Biochemist: The target is an ATP-binding protein from Gammaproteobacteria.

Target sequence: MRRPQQENGNTVNYTTATQLFEDLMSAQAEGSLPKLRRKLIRTQLLIIDDLGIGGIDINIGPILLEIIDQQSAQGSLIITSQFPGSKWYDLFNDPTIADAILDRIVHRAHVIELKGESIRKLKAKGV

Starting binder sequence: QSYYVYAIFKKNPEIVVKALIKIYGEEVAAEFLKKYFEKLGYDDDEIYEDVKDPEKAAEKLKKLL

Here is the predicted structure of the unmutated complex.
């Protein structure tokens, strides 16, 4: 199934959290981080799926924080996770980064809990 | 067995609704939108029918942005 990728990152950008972290690390190593950062920040709707799977590299936390903070100031942001906001502190290696992300996302967002059959249908599609 | 959606909406509700449906399917998108609108004080019966129709869901979300 084709991912619902946006054209040139201007309208909708969908990624799993794990893939985003890998992309950020690759872009940093290649020297293309400024380009990837601009693409994500300019996105009208950014969807980061399954936050909390796979852990987070200590160098990626500050980069992720910058992107989320700037993108959500002018665009729509959706983050999904198996973890409630109270568990996000444990997902980040640095308490200062964890506090900053919680303040920018968990305390500003409308949080919707989905249960049961909805989760099974997502797994059945293999997303 | 819970899945949490953290939403900050600032732009074009048609893009949001269409993306939710394309990525997660109509049923998951509708459940999310219904609960989102319920948090904002909308009527449960009207919400349930509106969120199954992408155009009506986008129109309702637009009133909130």
């Amino acid at each position: 199934m084709r991912r619902p990728q946006q054209e040139n990152g201007n309208t909708v950008n969908y990624t799993t959290a794990t893939q985003l972290f890998e992309d950020l690390m690759s872009a940093q190593a290649e020297g293309s981080l400024p380009k990837l950062r601009r693409k994500l920040i300019r996105t009208q709707l950014l969807i980061i799926d399954d936050l909390g799977i796979g852990g987070i590299d200590i160098n990626i936390g500050p980069i992720l924080l910058e992107i989320i903070d700037q993108q959500s100031a002018q665009g729509s942001l959706i983050i999904t996770s198996q973890f409630p906001g109270s568990k996000w502190y444990d997902l980040f290696n640095d308490p200062t980064i964890a506090d900053a992300i919680l303040d920018r996302i968990v305390h500003r967002a409308h949080v919707i809990e989905l249960k049961g059959e909805s989760i099974r249908k997502l797994k059945a599609k293999g997303v | 067995q819970s899945y949490y959606v953290y939403a900050i909406f600032k732009k074009n509700p048609e893009i949001v609704v269409k993306a939710l449906i394309k990525i997660y399917g109509e049923e998951v998108a509708a459940e999310f939108l219904k609960k989102y609108f319920e948090k904002l004080g909308y009527d449960d019966d009207e919400i349930y029918e509106d969120v199954k129709d992408p155009e009506k869901a986008a129109e309702k979300l637009k009133k909130l942005l």

Structural biologist: Every structure and outcome here comes from computation, not measurement.

Biochemist: Tell me whether the Y4Q/Y6Q variant gains or loses affinity for the target.

Structural biologist: It loses a great deal of predicted affinity. Both tyrosines sit on a binder strand that pairs with the target's strands. Q4 keeps its backbone pairing but gives up packing on target Q82, F83 and E113. Q6 still touches target W88 but loses its hydrogen bonds to W88 and the F83 and G85 backbone. Glutamine probably cannot cover these surfaces as a ring does. The starting design remains the parent sequence.

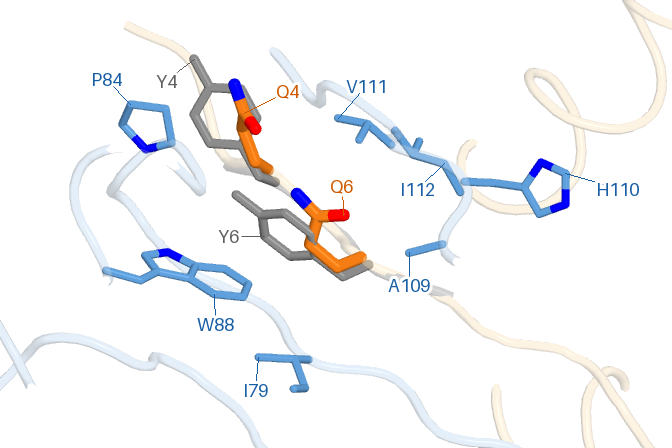
Y4Q/Y6Q near target I79, P84 and W88, with old side chains gray, new ones orange and target residues blue. Only one of the repeated predictions is pictured each time, with dashes for its possible hydrogen bonds; the text goes by what most predictions agree on, which may be fewer bonds.

Biochemist: Does Q1E/E27R weaken or strengthen the binder's grip?

Structural biologist: It weakens the predicted grip. Position 1 only grazes the target either way. E27, in the binder's second helix, forms a salt bridge with target K121, whereas R27 finds no stable partner. Putting a positive charge near that lysine may be the cost. Neither replacement is kept.

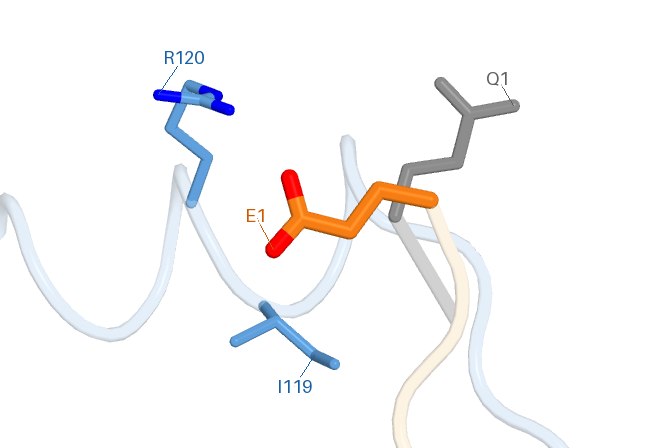
Q1E near target I119 and R120.

Biochemist: What's the verdict on S2N/K18N/K34H?

Structural biologist: Neutral, with predicted binding about the same. Binder N2 hydrogen-bonds to target E113 just as serine does, and helix positions 18 and 34 have no lasting target contact before or after. The parent sequence stays.

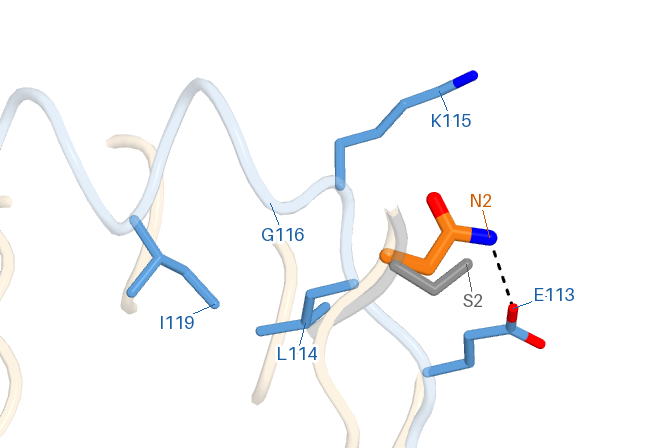
S2N near target E113 and L114.

Biochemist: Does G25L/Y36I gain or lose affinity?

Structural biologist: It loses affinity in the prediction and is dropped. Binder L25, in the loop between the helices, adds packing on target K121. But Y36 in the second helix rests on target H110 and I112, and isoleucine reaches only I112. Losing the ring, or the flexible glycine, could outweigh the new contact.

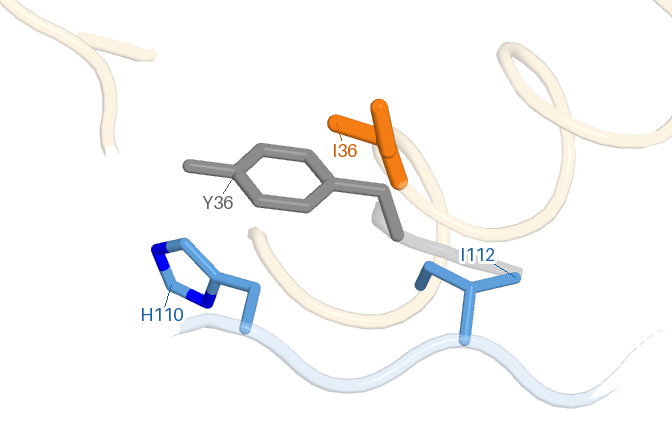
Y36I beside target H110 and I112.

Biochemist: Is the grip stronger or weaker with I8T/K10S?

Structural biologist: Weaker, as modelled. T8, on the binder strand, still packs on target R108 and A109 and adds hydrogen bonds. In the following loop, S10 loses the lysine's packing on target Q74 and G75 and its backbone bond to S76. Binder Y6 also loses its bond to W88. Extra polar contacts apparently don't compensate, so the parent sequence stands.

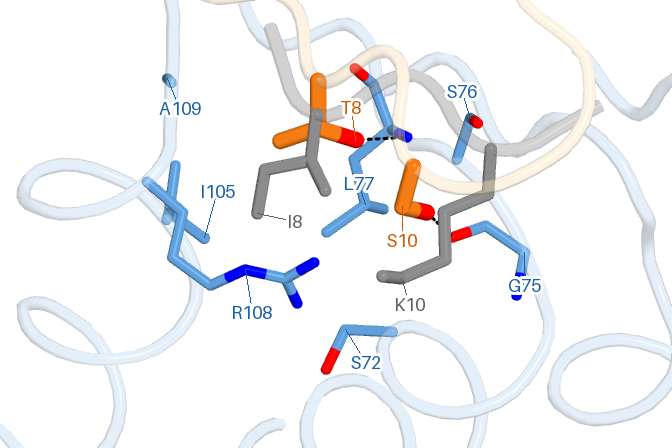
I8T/K10S near target G75, S76, L77 and R108.

Biochemist: And the verdict on Y4Q/K10P/K11Y?

Structural biologist: Unfavourable, with weaker predicted binding. Binder Q4 retains only its backbone pairing with target S81. P10, which has no amide hydrogen to donate, loses the backbone bond to target S76. Y11 takes over that bond and packs on Q74 and G75, but lacks the lysine's hydrogen bonds to Q74. These effects can't be separated, and nothing carries forward.

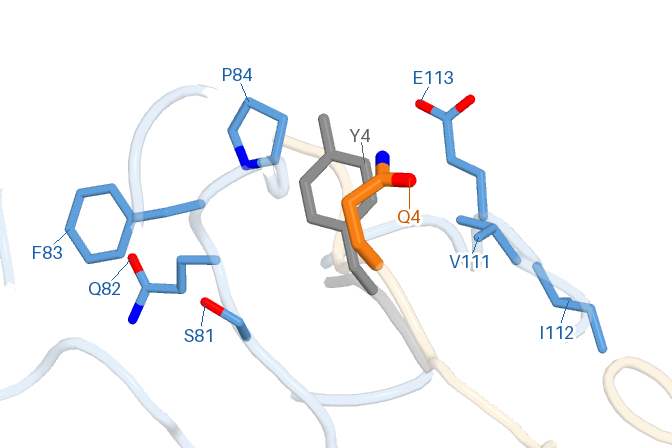
Y4Q near target S81, F83 and P84.

Biochemist: Tell me which way affinity moves with Y3F/V5N.

Structural biologist: Predicted affinity falls. Both positions keep their backbone pairing, but F3 lacks the hydroxyl that bonds to target D50 and T80, and N5 loses valine's packing on target T80, I112 and L114. A polar amide probably suits that largely hydrophobic patch poorly. The variant is set aside.

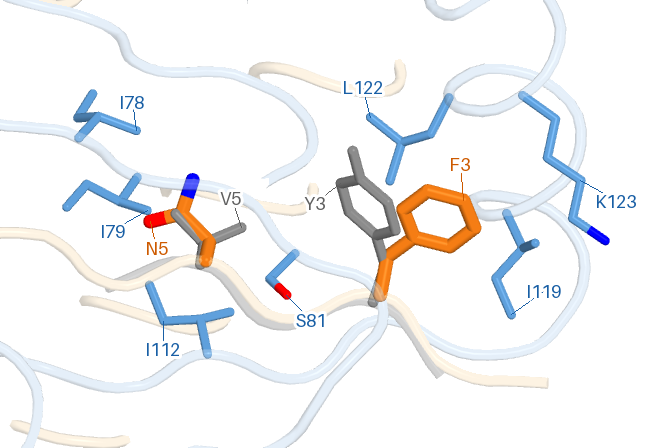
Y3F/V5N near target S81, I112 and I119.

Biochemist: Does F9Y/I23V loosen or tighten the grip?

Structural biologist: It is predicted to loosen it. Binder Y9, just past the strand, gains packing on target H110, and V23 in the first helix still touches target Y14. Those contacts don't explain the decline, though elsewhere binder V16, K35 and K39 lose contacts with target L45, I112 and V111, respectively. The parent sequence is unchanged.

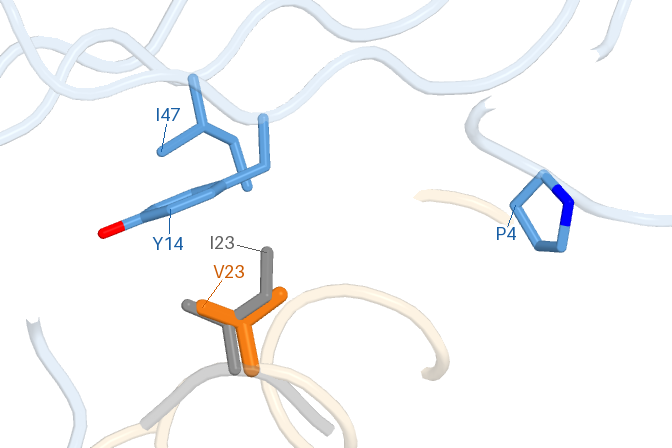
I23V near target Y14 and I47.

Biochemist: What's the verdict on S2Q/V5I/Y24L?

Structural biologist: Unfavourable, with computed binding weaker. Binder Q2 preserves the bond to target E113. I5 still packs on target L114 but no longer on T80 or I112, so a larger hydrophobic residue need not fit better. L24, in the first helix, loses tyrosine's hydrogen bond to target D49 and only brushes L122. None is kept.

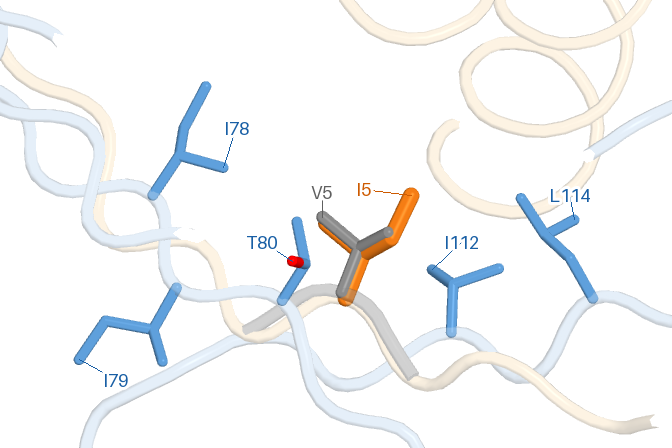
V5I near target T80, I112 and L114.

Biochemist: Does the V16I/K34H variant gain or lose affinity?

Structural biologist: It gains predicted affinity and becomes the parent sequence. In the binder's first helix, V16 packs on target L45, while the longer I16 packs on S76. H34 makes no lasting target contact. Elsewhere, binder Y4 picks up target V111 and L40 picks up H110. K34H also appears in the neutral variant, which points toward V16I, although neither is tested alone.

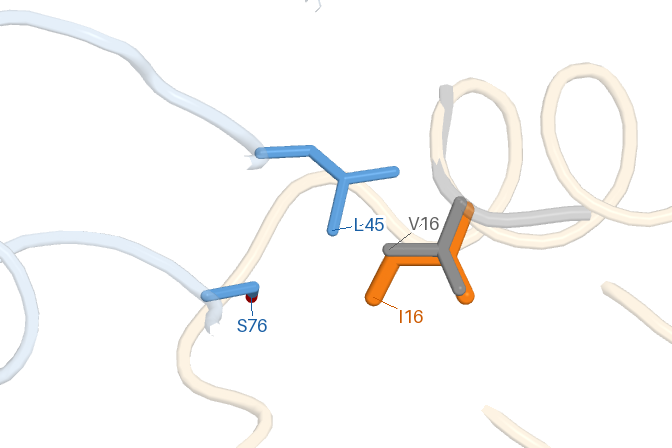
V16I beside target L45 and S76.

Biochemist: Does A7K/L40I weaken or strengthen the grip?

Structural biologist: It weakens the predicted grip sharply. K7 keeps the binder strand's backbone bond to target H110, but I40, in the second helix, all but loses leucine's packing on that histidine. Binder Y6 loses its bond to W88, and K39 lets go of V111 and I112. A long, charged residue may be hard to accommodate at position 7. Both replacements are dropped.

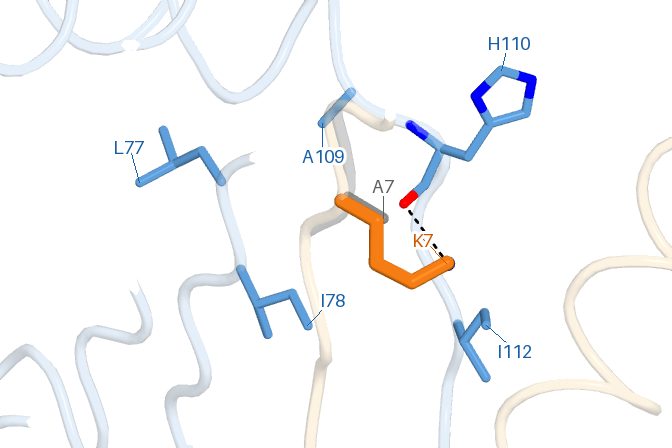
A7K near target I78, H110 and I112.

Biochemist: How do you judge Y4L/K35Y?

Structural biologist: Very unfavourable, with much weaker predicted binding. Binder L4 holds on to target P84 and E113 but loses Q82, F83 and V111, suggesting that hydrophobicity alone can't replace the ring. Y35, in the second helix, loses lysine's packing on target I112 and its bond to the E113 backbone. The parent sequence stays.

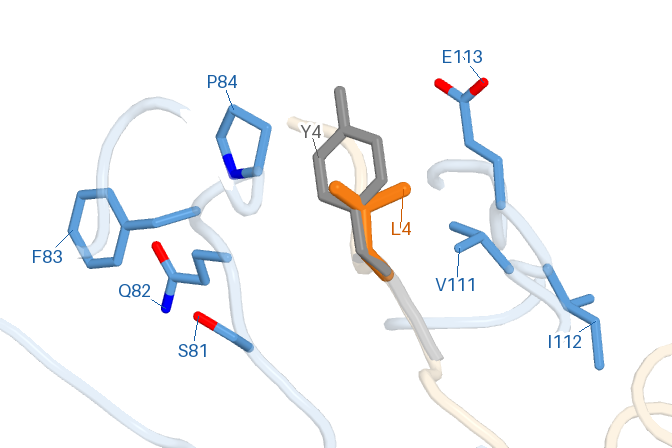
Y4L near target F83, P84 and E113.

Biochemist: Tell me whether Y3F/L40P gains or loses affinity.

Structural biologist: It loses heavily in the prediction and is discarded. In this parent sequence, Y3 hydrogen-bonds to target D50 and Q82. F3 can do neither and packs on T80 and L114 instead. Binder P40 loses contact with target H110, and proline may also disturb its helix.

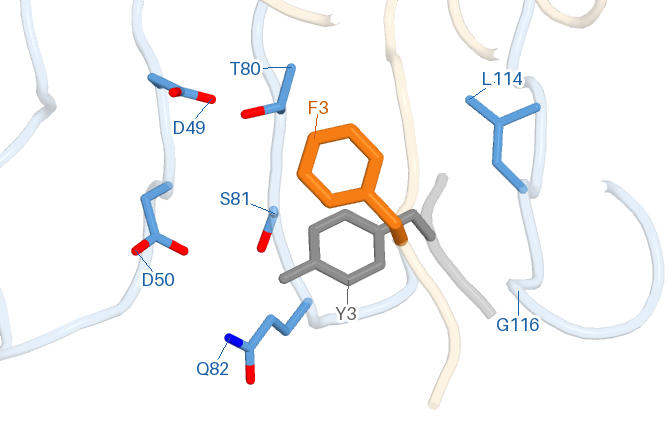
Y3F near target D50, T80, Q82 and L114.

Biochemist: Is the grip weaker or stronger with A7V/N12S?

Structural biologist: Much weaker, as modelled. Binder V7 adds packing on target I78, but neighbouring Y6 loses G85 and V106, and Y4 loses V111. Even modest bulk at position 7 may shift the strand. In the binder loop, S12 loses asparagine's hydrogen bond to target Q44. Neither goes forward.

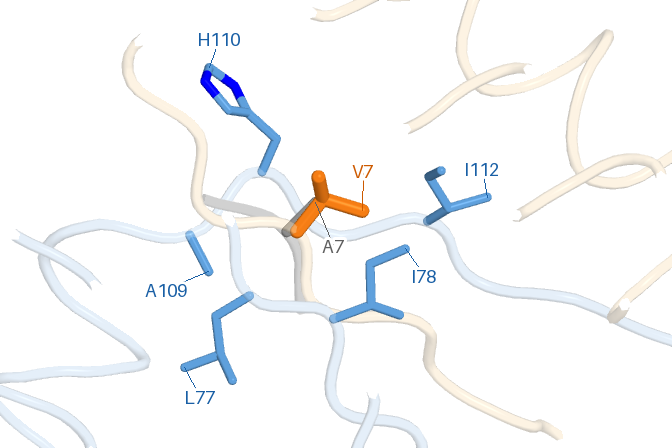
A7V near target I78 and H110.

Biochemist: What's the verdict on K11M/K22L/Y36V?

Structural biologist: Strongly unfavourable for predicted binding. Binder M11 cannot make lysine's hydrogen bond to the target Q74 backbone, and L22 in the first helix loses contact with target P4. V36, like isoleucine earlier, keeps target I112 but misses H110. Each replacement gives something up, so the loss may be shared. The parent sequence stands.

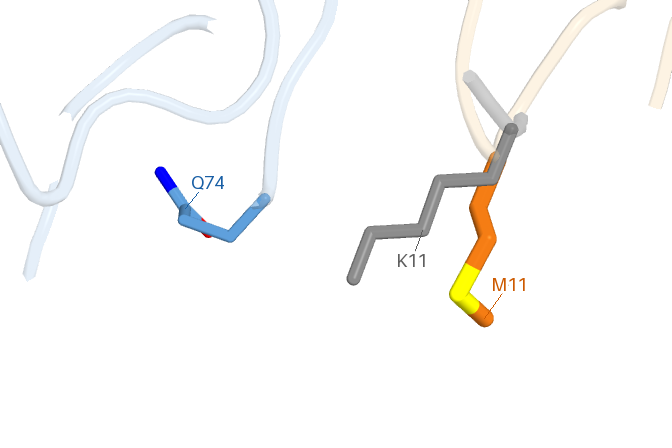
K11M beside target Q74.

Biochemist: Does K10R/I15A/L20V raise or lower affinity?

Structural biologist: It lowers predicted affinity greatly. Binder R10 adds a bond to the target S72 backbone but, like lysine, sits near the positive R108. In the first helix, A15 largely loses isoleucine's packing on target T11 and L45, while position 20 only grazes I78 either way. Shrinking both helix residues plausibly leaves that face underpacked. None is retained.

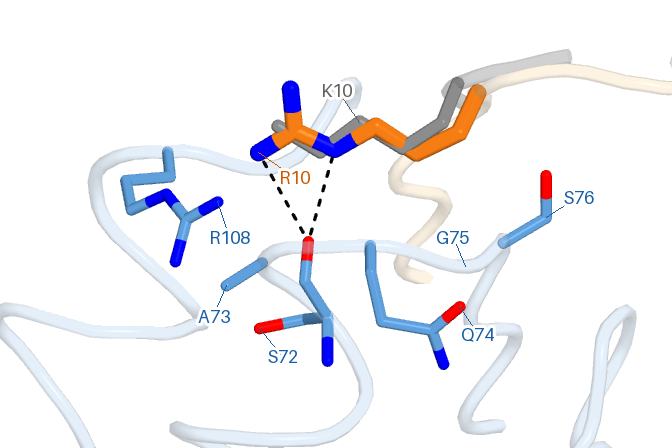
K10R near target S72, S76 and R108.

Biochemist: Does A7K/F9M strengthen or weaken the grip?

Structural biologist: It weakens it greatly in the prediction. Binder K7 now packs on target H110 and I112, yet Y6 again loses its bond to W88, and K35 and K39 lose contacts with E113 and I112, respectively. M9 loses phenylalanine's packing on target I78. Crowding at position 7 would fit every variant there, though each has another replacement too. This one is also dropped.

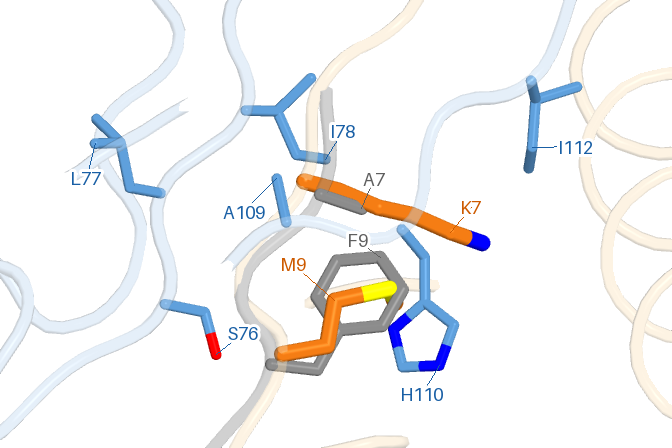
A7K/F9M near target I78, H110 and I112.

Biochemist: And the verdict on N12Y/L20M/A30G?

Structural biologist: Favourable: predicted binding improves, and this becomes the parent sequence. Binder Y12 trades a hydrogen bond to target Q44 for packing against it, and I15 now touches Q44 too. M20 packs on target I78, which leucine only grazes. G30, in the second helix, stays clear of the target. Fuller packing is a plausible reason, but no single replacement can take the credit.

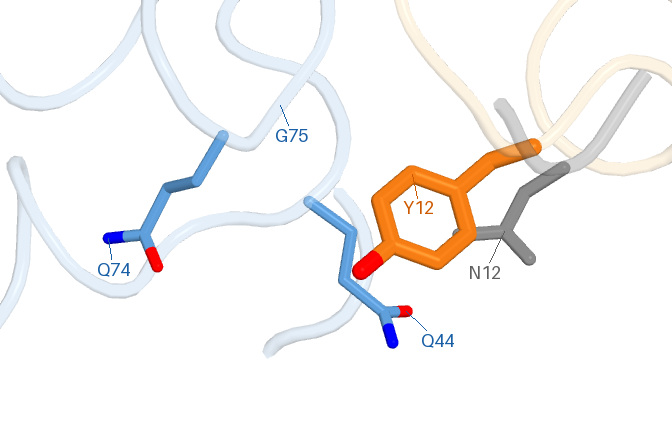
N12Y near target Q44, Q74 and G75.

Biochemist: Tell me whether Y24F/V28I gains or loses affinity.

Structural biologist: It loses predicted affinity and isn't kept. Binder F24 packs on target T80 in place of D49 and L122, and cannot hydrogen-bond to D49. I28, in the second helix, moves its contact from target S118 to L122. Leucine at 24 loses the same bond, so the hydroxyl probably matters.

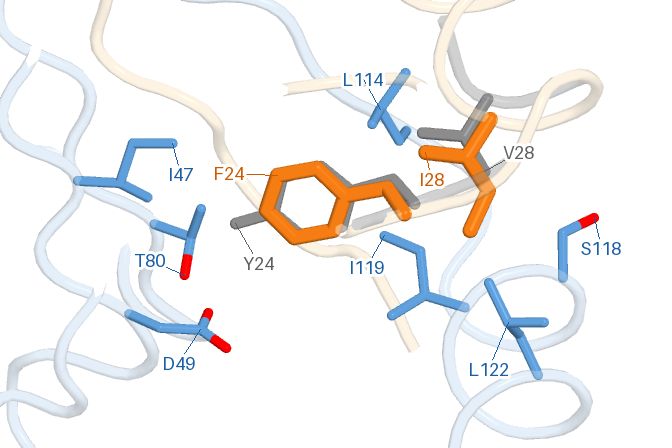
Y24F/V28I near target D49, T80, S118 and L122.

Biochemist: Which design is best overall?

Structural biologist: The one carrying N12Y/V16I/L20M/A30G/K34H. It ranks far above the starting design, and its interface is predicted with confidence.

Final binder sequence: QSYYVYAIFKKYPEIIVKAMIKIYGEEVAGEFLHKYFEKLGYDDDEIYEDVKDPEKAAEKLKKLL

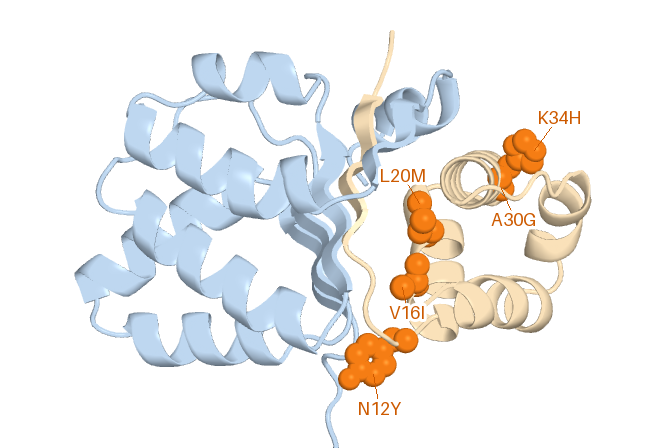
The final complex, with the target pale blue, the binder pale orange and side chains that differ from the start as orange spheres.

Biochemist: What does this target want from a binder?

Structural biologist: The predictions favour a strand, binder positions 3 to 8, whose backbone pairs with target L77, I79 and S81 on one side and H110, I112 and L114 on the other. They favour tyrosine at 4 against target F83 and P84, and at 6 for both packing and hydrogen bonding around W88. Tyrosine also looks preferable at 3, although its hydrogen bonds vary between models and are absent from the final one. Valine suits position 5, alanine 7 and isoleucine 8.

Around that strand, they favour substantial nonpolar or aromatic side chains: binder F9 and M20 on target I78, Y12 on Q44, I15 and I16 on L45, and Y36 and L40 on H110. Binder Y24 supplies a hydroxyl to target D49, lysines at 35 and 39 pack on I112 while bonding to nearby backbone, and the K10 and K11 loop holds S76.

The predictions argue against enlarging position 7, removing the tyrosine rings or the hydroxyls at 3 and 24, making position 5 polar, shrinking the helix residues that face the target, and placing positive charge at 27 near target K121. Because the replacements come in groups, each single-position preference remains an inference.